# Side-chain changes in a nanobody against a bdelloid F-box protein

Target, an F-box domain-containing protein from Bdelloidea (possibly a single domain of it): MNRSNIHLLDLPNEILIYILKKLDNIDVLYSLFDIMNKRLNALTQEEVFSNTLDFASNIHETRIIDRFCNYILPRIHFNVKCLIVESTSMERILLATSYPNLTELKISNFQRDTLLHYLTDDSSLQYILKQQITKLSLINYDCYNAVESLTDYTKKVFIHILNYLENLEYLNIIETSNNKYRPLSIRYLSTNTFSSSNLTYLCLNVETFDDCLGLLDGRLKQLTTFIVKVHRMIKNSPIVYNSVSELYSSTIFVQTAVSFELKTIRKFMRK

Starting nanobody (VHH): QVQLQESGGGLVQAGGSLRLSCAASGNPYGFNYMGWYRQAPGKEREFVAAIFYEGRTHYADSVKGRFTISRDNAKNTVYLQMNSLKPEDTAVYYCASGGGSYWGQGTQVTVSS

Co-folded model of the target and the binder:
């Protein structure tokens, strides 16, 4: 009995995986589940296709999300370590299965009120958000016309996240240059408003340099990587200079991570 | 077509117990997440308890220790055992699946003082 070919299916699994990695994991998994070819179907269990699932970067049809939430996700859930979701589908995807190894959540186009809805002790998402998530990214954070002050916004978003997610080690708040972004206003917050013993990585935008100094006052004791974009460098002379000097001399994390803002500060201070 | 049908609601005195049931049908892939939500008059709908296909459970803090959720996967049915009921537990209880994509019609629970 002669076989005449071919082709993609004759390749070793390593080469098939290399080719399939050029595609989005959602598309690979959707195409391979229940396919007649047992070898291709078995690839759905490879961790590389399930470790990070991005439900946000492409517009997915409702039937694709339906099949993932009702069928595919429960069958790969042990491999899922990172989910990228939009606010409109976040609850549905996070409740599709129990995700025993999920530690990283990236949320696109997320509004404050949606975030606050899920960050409560009576929330359907408490089981995973409060203690299991250690890395949170707010990507393409939707900045709309709000009447509230930047200080109130900072309290409702930044402070609430740090207080609610008890094991958070990594916080990244990414805003695009095209959005009406909202820099955090930390400098007016009292010293007892927040602290963290677990946060090691912090990346965010602040309004002024004094806000940056407010984050370096020792409340974030484990911080080793601090990446901050300062919207406006205000020459508020004695307070700014004194705070930087004390923080630089007294904290270990200044030695390891704050590369570009320290360089900016040093240039500013030499004038 | 997905259908969720609740039963087992009623009137009970404070300190009493009720058991709610929700039978689910119409999804060829089954129902992984099944949960209970409740809505008191004049209040927003709130989460009560959920159970996943593999048996992992999650409860709102307000009901922990008093309510127990369970399921029979062969029947696609979820149960909510409600013990030590309080007047503040009075609400319409809704069964939900698909992370809130599918809802039942609700069953009334009234706890008299």
């Amino acid at each position: 009995m002669n076989r005449s070919n071919i082709h993609l299916l004759d390749l070793p699994n390593e080469i098939l995986i290399y080719i399939l990695k050029k595609l989005d994991n959602i598309d690979v998994l959707y195409s391979l589940f229940d396919i007649m070819n047992k070898r291709l179907n078995a690839l759905t269990q490879e961790e590389v296709f399930s470790n990070t699932l991005d439900f946000a970067s492409n517009i997915h049809e409702t039937r694709i999300i339906d099949r993932f939430c009702n069928y595919i996700l429960p069958r790969i859930h042990f491999n899922v370590k990172c989910l990228i979701v939009e606010s409109t589908s976040m609850e549905r995807i996070l409740l599709a299965t129990s995700y025993p190894n999920l530690t990283e959540l990236k949320i696109s186009n997320f509004q404050r009120d949606t975030l606050l809805h899920y960050l409560t002790d009576d929330s359907s998402l408490q089981y995973i958000l409060k203690q299991q998530i250690t890395k949170l990214s707010l990507i393409n954070y939707d900045c709309y016309n709000a009447v509230e002050s930047l200080t109130d916004y900072t309290k409702k978003v930044f402070i609430h996240i740090l207080n609610y997610l008890e094991n958070l080690e990594y916080l990244n708040i990414i805003e695009t240059s095209n959005n009406k972004y909202r820099p955090l206003s930390i400098r007016y917050l009292s010293t007892n408003t927040f602290s963290s013993s677990n946060l090691t990585y912090l990346c965010l935008n602040v309004e002024t340099f004094d806000d940056c100094l407010g984050l370096l006052d020792g409340r974030l004791k484990q911080l080793t990587t601090f990446i901050v974009k300062v919207h406006r460098m205000i020459k508020n002379s004695p307070i700014v200079y004194n705070s930087v000097s004390e923080l630089y001399s007294s904290t270990i994390f200044v030695q390891t991570a704050v590369s570009f803002e320290l360089k900016t500060i040093r240039k500013f201070m030499r004038k | 077509q997905v259908q969720l049908q609740e039963s087992g609601g009623g009137l009970v005195q404070a300190g009493g117990s009720l058991r709610l049931s929700c039978a689910a049908s119409g999804n060829p892939y089954g129902f992984n997440y099944m949960g209970w939500y409740r809505q008191a008059p004049g209040k927003e709908r709130e989460f009560v308890a959920a159970i996943f296909y593999e048996g992992r459970t999650h409860y709102a803090d307000s009901v922990k220790g008093r309510f127990t959720i369970s399921r029979d996967n062969a029947k696609n049915t979820v149960y909510l055992q409600m013990n030590s009921l309080k007047p503040e537990d009075t609400a319409v209880y809704y069964c939900a699946s698909g992370g809130g994509s599918y809802w039942g019609q609700g069953t009334q629970v009234t706890v008299s003082s």

The target site comprises helical residues, including N70, Y71, P74, R92 and L95, and loop residues, including T97, S98, D121 to S124, Q126 and Y127. In the starting nanobody, CDR1 lies mainly against the helices, CDR2 and the framework meet the loops, and CDR3 reaches target R92. Numbering is sequential along each chain and follows no antibody scheme.

All structures and effects described here are computed, and none is measured. Each mutant is made from and compared with the reference, the best design up to that point. All changes are in the binder.

## 1. Positions 101 and 102

S to Q at position 101 and Y to W at position 102, both in CDR3, give a mutant predicted to associate more readily than the reference. Q101 keeps the serine's hydrogen bond to target R92 and adds one to N70. W102 rests against N70, whereas the tyrosine has no stable contact. Greater reach may help at either position, apparently outweighing a new approach of binder E46 to the like-charged target D122. Both changes are carried forward.

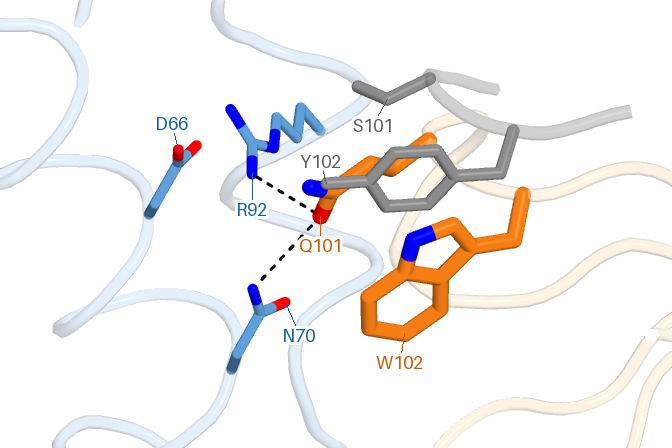
S to Q at position 101 and Y to W at position 102 near target D66, N70 and R92, with old side chains gray, new ones orange and target residues blue. These views use one predicted model apiece and draw its polar contacts as dashes; the text counts only contacts that most of the models share.

## 2. Positions 29 and 33

The model suggests that Y to F at positions 29 and 33, in CDR1, greatly hinders recognition of the target. F29 still lies against target Y71 and also reaches R75, while F33 stays on L95. The contacts do not explain the loss. One or both tyrosine hydroxyls may matter, but the pair cannot show which.

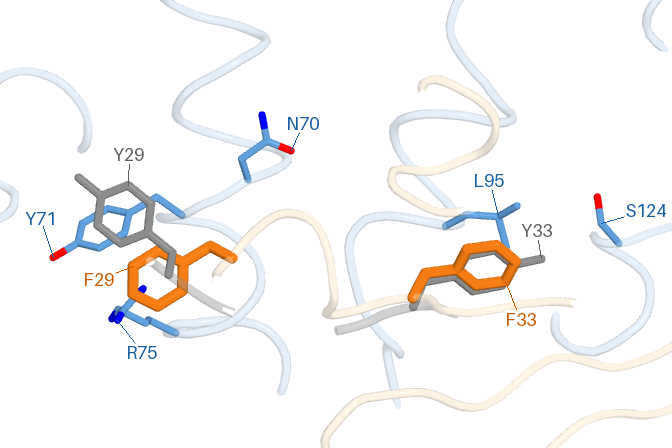
Y to F at positions 29 and 33, with target N70, Y71, R75 and L95.

## 3. Position 29

Y to G at position 29 is flagged for a large predicted affinity loss. Glycine removes the ring that rests on target Y71, and the mutant cannot be placed reliably on the target. That aromatic contact probably helps anchor CDR1.

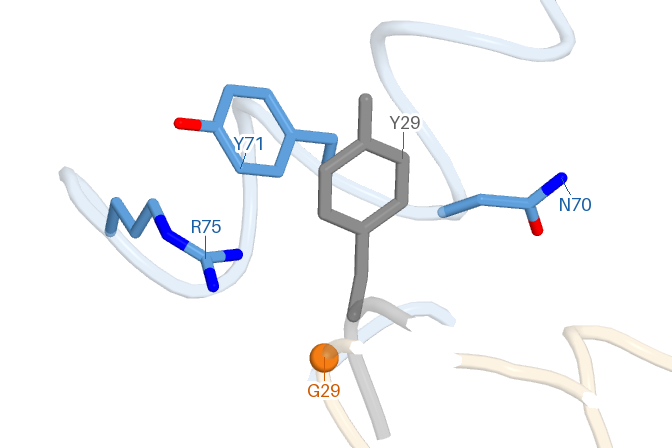
Y to G at position 29, overlaid on the reference pose beside target N70, Y71 and R75.

## 4. Position 32

With N to I at position 32, in CDR1, the binder is expected to associate far less readily. Both side chains sit against target P74 and T97, so the contacts offer no explanation. The branched, nonpolar isoleucine may suit the loop's shape less well than a small amide.

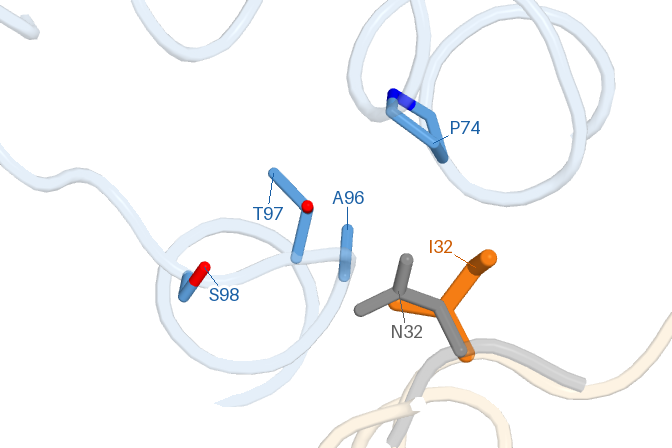
N to I at position 32, with target P74, A96, T97 and S98.

## 5. Positions 32 and 99

Modelling indicates that N to V at position 32 with G to L at position 99 severely impairs recognition. In the reference, N32 meets target P74 and T97, and G99 in CDR3 grazes R92 and L95. The mutant has no dependable binding mode. Valine resembles the unfavorable isoleucine and leucine may crowd the helix, so either could be responsible.

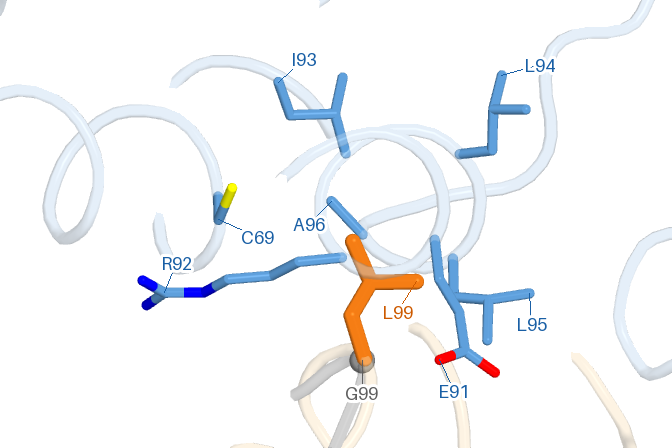
G to L at position 99, overlaid on the reference pose near target E91, R92 and L95.

## 6. Positions 56 and 98

R to S at position 56, in CDR2, with G to D at position 98, in CDR3, brings a steep predicted fall in affinity. R56 only skirts target S98, Y99 and P100, and G98 only brushes R92, yet the mutant's placement becomes uncertain. Aspartate may restrict a loop that needs glycine's flexibility, although the serine could also contribute.

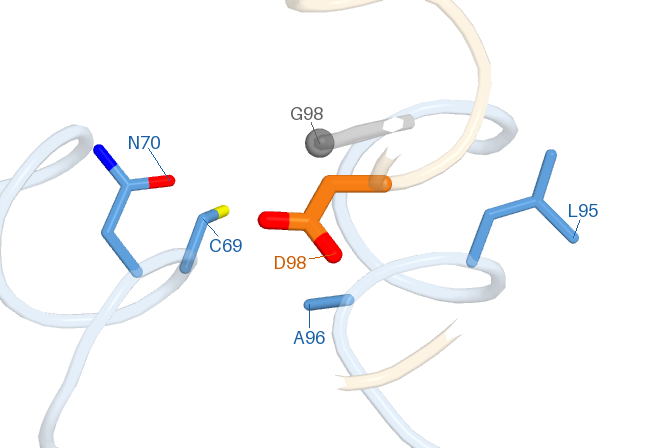
G to D at position 98, overlaid on the reference pose near target N70, L95 and A96.

## 7. Position 54

E to K at position 54, in CDR2, yields a mutant computed to associate much less readily. The glutamate hydrogen-bonds to target S98, whereas no reliable complex emerges with lysine. Lysine reverses the charge and cannot accept a hydrogen bond through its side chain, and either difference could matter.

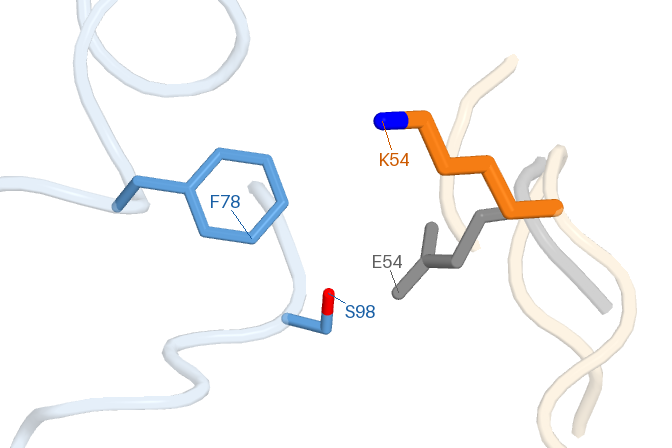
E to K at position 54, overlaid on the reference pose with target F78 and S98.

## 8. Position 56

The model suggests that R to W at position 56 leaves recognition about the same. Tryptophan settles against target Y127, in place of arginine's marginal contact with S98, Y99 and P100. Added aromatic packing brings no evident benefit here, and the reference keeps R56.

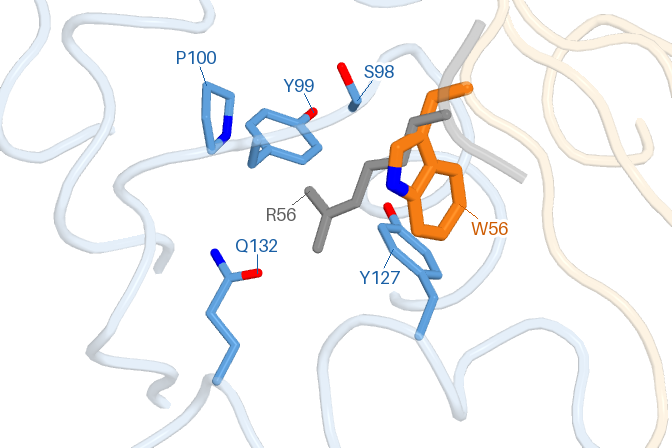
R to W at position 56, with target S98, Y99, P100 and Y127.

## 9. Positions 98 and 99

G to A at position 98 with G to D at position 99 is flagged for a major loss of predicted affinity. Both glycines lie just at the edge of target R92, and G99 also borders L95. The mutant adopts no well-defined position on the target. This stretch of CDR3 may lack room for side chains or need backbone angles that favor glycine.

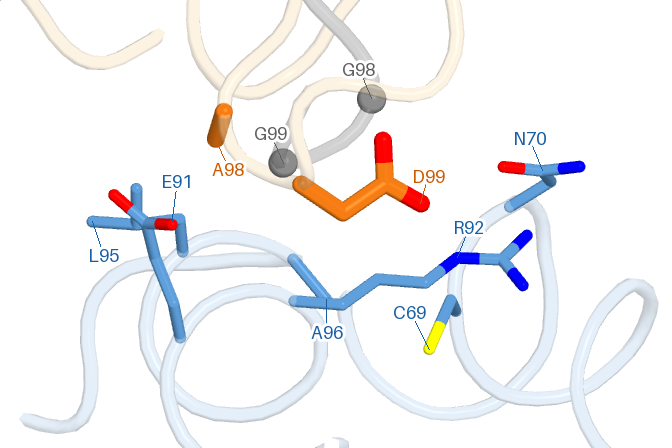
G to A at position 98 and G to D at position 99, overlaid on the reference pose near target N70, R92 and L95.

## 10. Positions 59 and 102

With Y to N at position 59, in CDR2, and W to N at position 102, association is predicted to be far weaker. Position 59 remains marginal to target Q126, while N102 loses the tryptophan's hold on N70. Elsewhere, binder Y29 gains packing and a hydrogen bond with target R75, and binder Y37 leaves target S124. Losing either aromatic ring could account for the decline.

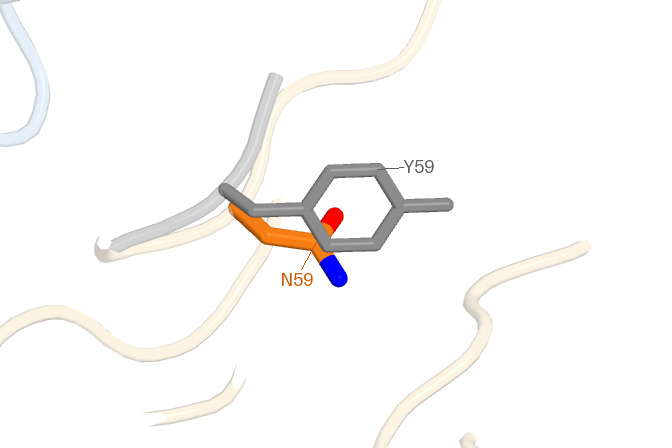
Y to N at position 59, with no target residue near enough to be drawn.

## 11. Positions 58 and 59

Modelling suggests that H to M at position 58 with Y to F at position 59, both in CDR2, enhances recognition. H58 lies against target S124 and Y127, whereas M58 keeps only Y127. Position 59 still just grazes Q126, and binder Y37 loses target S124. Flexible, nonpolar methionine may fit the Y127 ring better, but the contacts show no clear gain and neither change is tested alone. Both enter the reference.

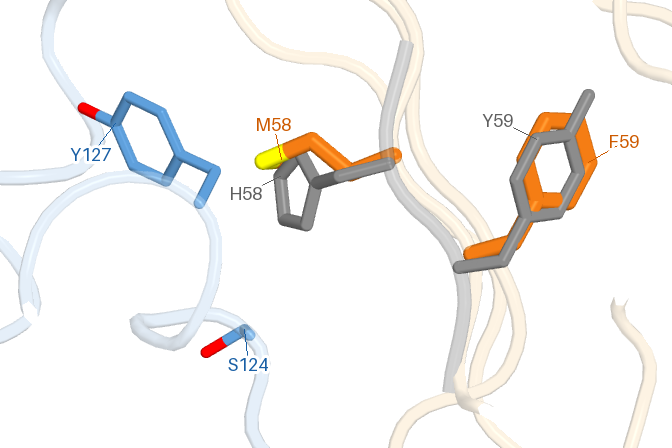
H to M at position 58 and Y to F at position 59, with target S124 and Y127.

## 12. Position 56

R to K at position 56 is flagged for a predicted affinity gain. In the current reference, R56 lies against target Y127 and hydrogen-bonds to its backbone. K56 keeps the positive charge but only brushes S98 and Y127, so the contacts do not account for the improvement. K56 is carried forward.

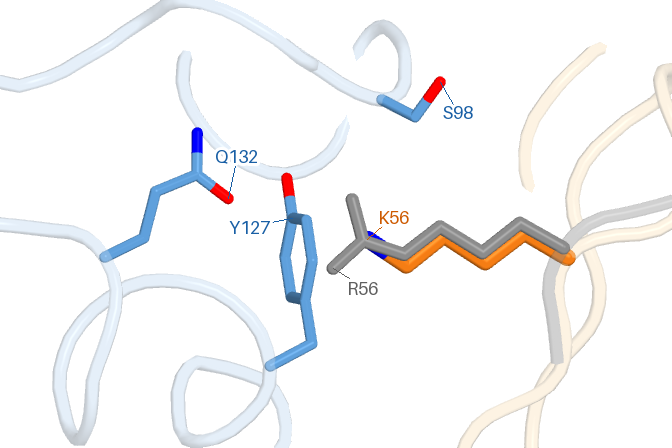
R to K at position 56, with target S98, Y127 and Q132.

## 13. Positions 32 and 33

N to D at position 32 with Y to N at position 33 gives a mutant expected to associate far less readily. D32 gains a hydrogen bond to target T97 but leaves P74. N33 hydrogen-bonds to the backbone of target L95, replacing the tyrosine's packing on that residue. The new polar bonds seem a poor exchange for contact with nonpolar proline and leucine.

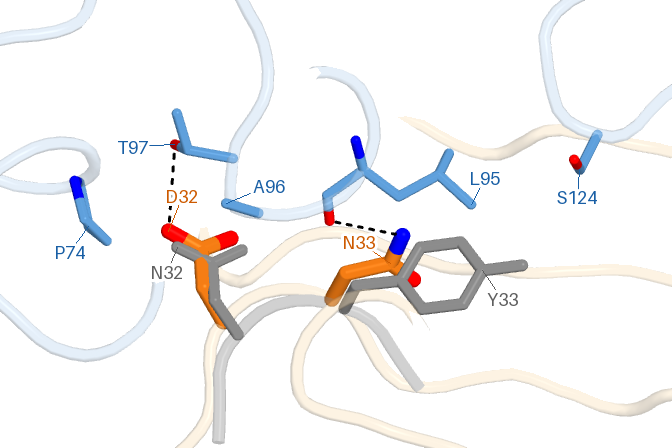
N to D at position 32 and Y to N at position 33, with target P74, L95 and T97.

## 14. Position 29

The model suggests that Y to V at position 29 strongly hinders recognition. Valine touches target N70 and Y71, as tyrosine does, so the identity of the partners does not explain the result. Together with the glycine mutant, this suggests a need for tyrosine's broad ring, its hydroxyl or both.

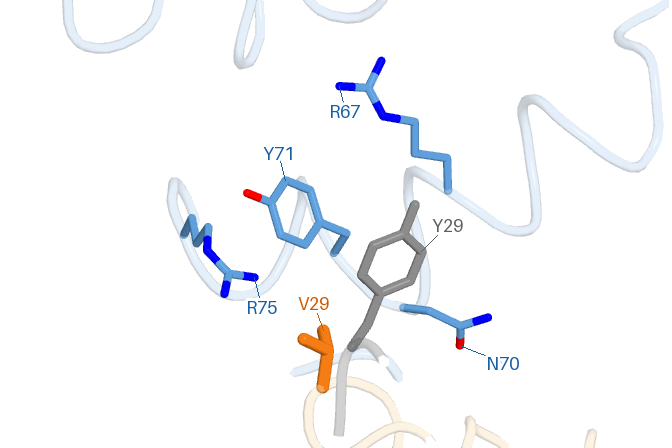
Y to V at position 29, with target R67, N70, Y71 and R75.

## 15. Positions 99 and 102

G to L at position 99 with W to N at position 102 carries a large predicted affinity penalty. In the reference, G99 skims target E91, R92 and L95, and W102 rests on N70. The mutant's binding mode is unresolved. Crowding at 99 and lost packing at 102 are both plausible, and each change also appears in an earlier unfavorable pair.

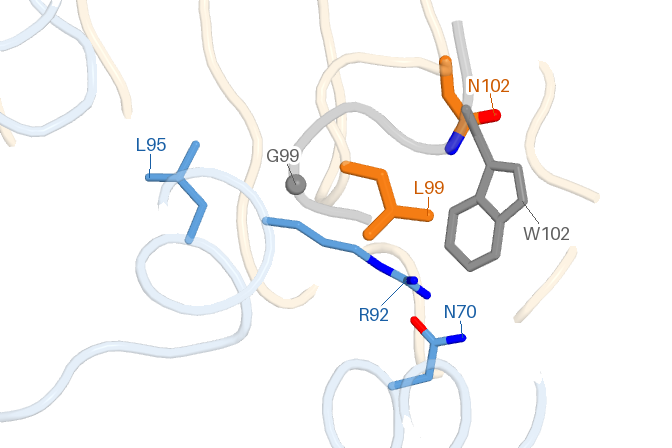
G to L at position 99 and W to N at position 102, overlaid on the reference pose with target N70, R92 and L95.

## 16. Positions 27 and 52

With N to S at position 27, in CDR1, and F to L at position 52, in CDR2, computed association is much weaker. S27 gives up a faint contact with target N70. F52 spans target L95, T97, S98 and Y127, whereas L52 reaches only T97 and S98. Loss of this bridging ring is the likelier cause, though it is not isolated.

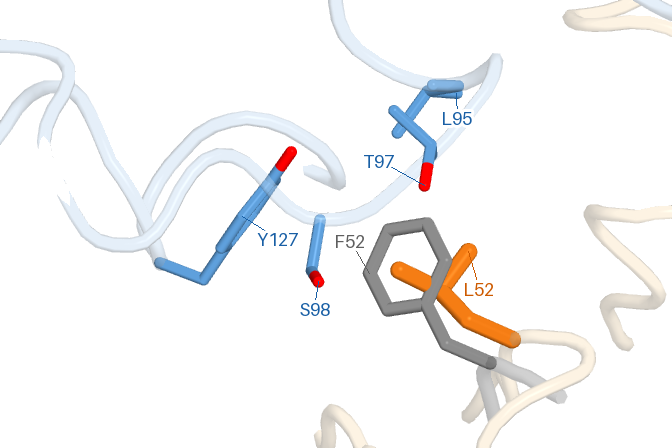
F to L at position 52, with target L95, T97, S98 and Y127.

## 17. Positions 32 and 52

Modelling indicates that N to Y at position 32 with F to Y at position 52 severely hinders recognition. N32 sits against target P74 and T97, and F52 among L95, T97, S98 and Y127, but the mutant cannot be positioned with confidence. Both changes add bulk around T97, where space may be limited.

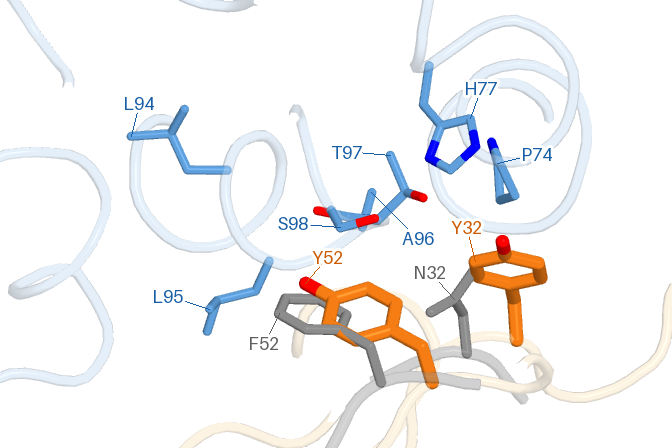
N to Y at position 32 and F to Y at position 52, with target P74, L95, T97 and S98.

## The resulting design

The best design overall is mutant 12, which carries K56, M58, F59, Q101 and W102. It is predicted to bind far better than the starting nanobody, and its interface is modelled with confidence.

Final sequence: QVQLQESGGGLVQAGGSLRLSCAASGNPYGFNYMGWYRQAPGKEREFVAAIFYEGKTMFADSVKGRFTISRDNAKNTVYLQMNSLKPEDTAVYYCASGGGQWWGQGTQVTVSS

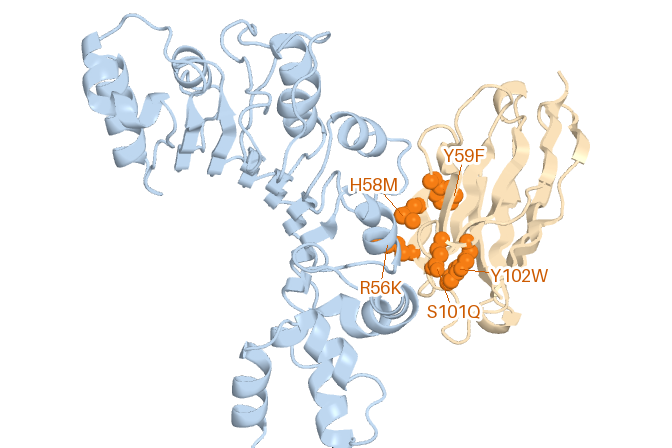
The final complex, with the target pale blue, the binder pale orange and side chains that differ from the start as orange spheres.

## What the predictions favor

On the helical side, the predictions favor aromatic binder residues: Y29 on target N70 and Y71, Y33 on L95 and W102 on N70. They also favor a small neutral amide, N32, against target P74 and T97, and the long polar Q101 at R92. Glycine appears preferable at binder positions 98 and 99, although the evidence comes only from paired changes.

On the loop side, the favored arrangement has binder F52 bridging target L95 and Y127, E54 hydrogen-bonding to S98 and M58 on Y127, with K56 and F59 at the margin. In the framework, F47 meets target S123 and S124, while A60, D61 and S62 meet D121 and D122, partly through backbone hydrogen bonds. These framework positions remain untested.

The predictions argue against small residues at 29, isoleucine at 32 and lysine at 54. Paired changes also caution against other replacements at 32, substituting the rings at 33 and 52, shrinking W102 and adding side chains at 98 or 99. Extra hydrogen bonds or packing do not by themselves ensure better predicted binding.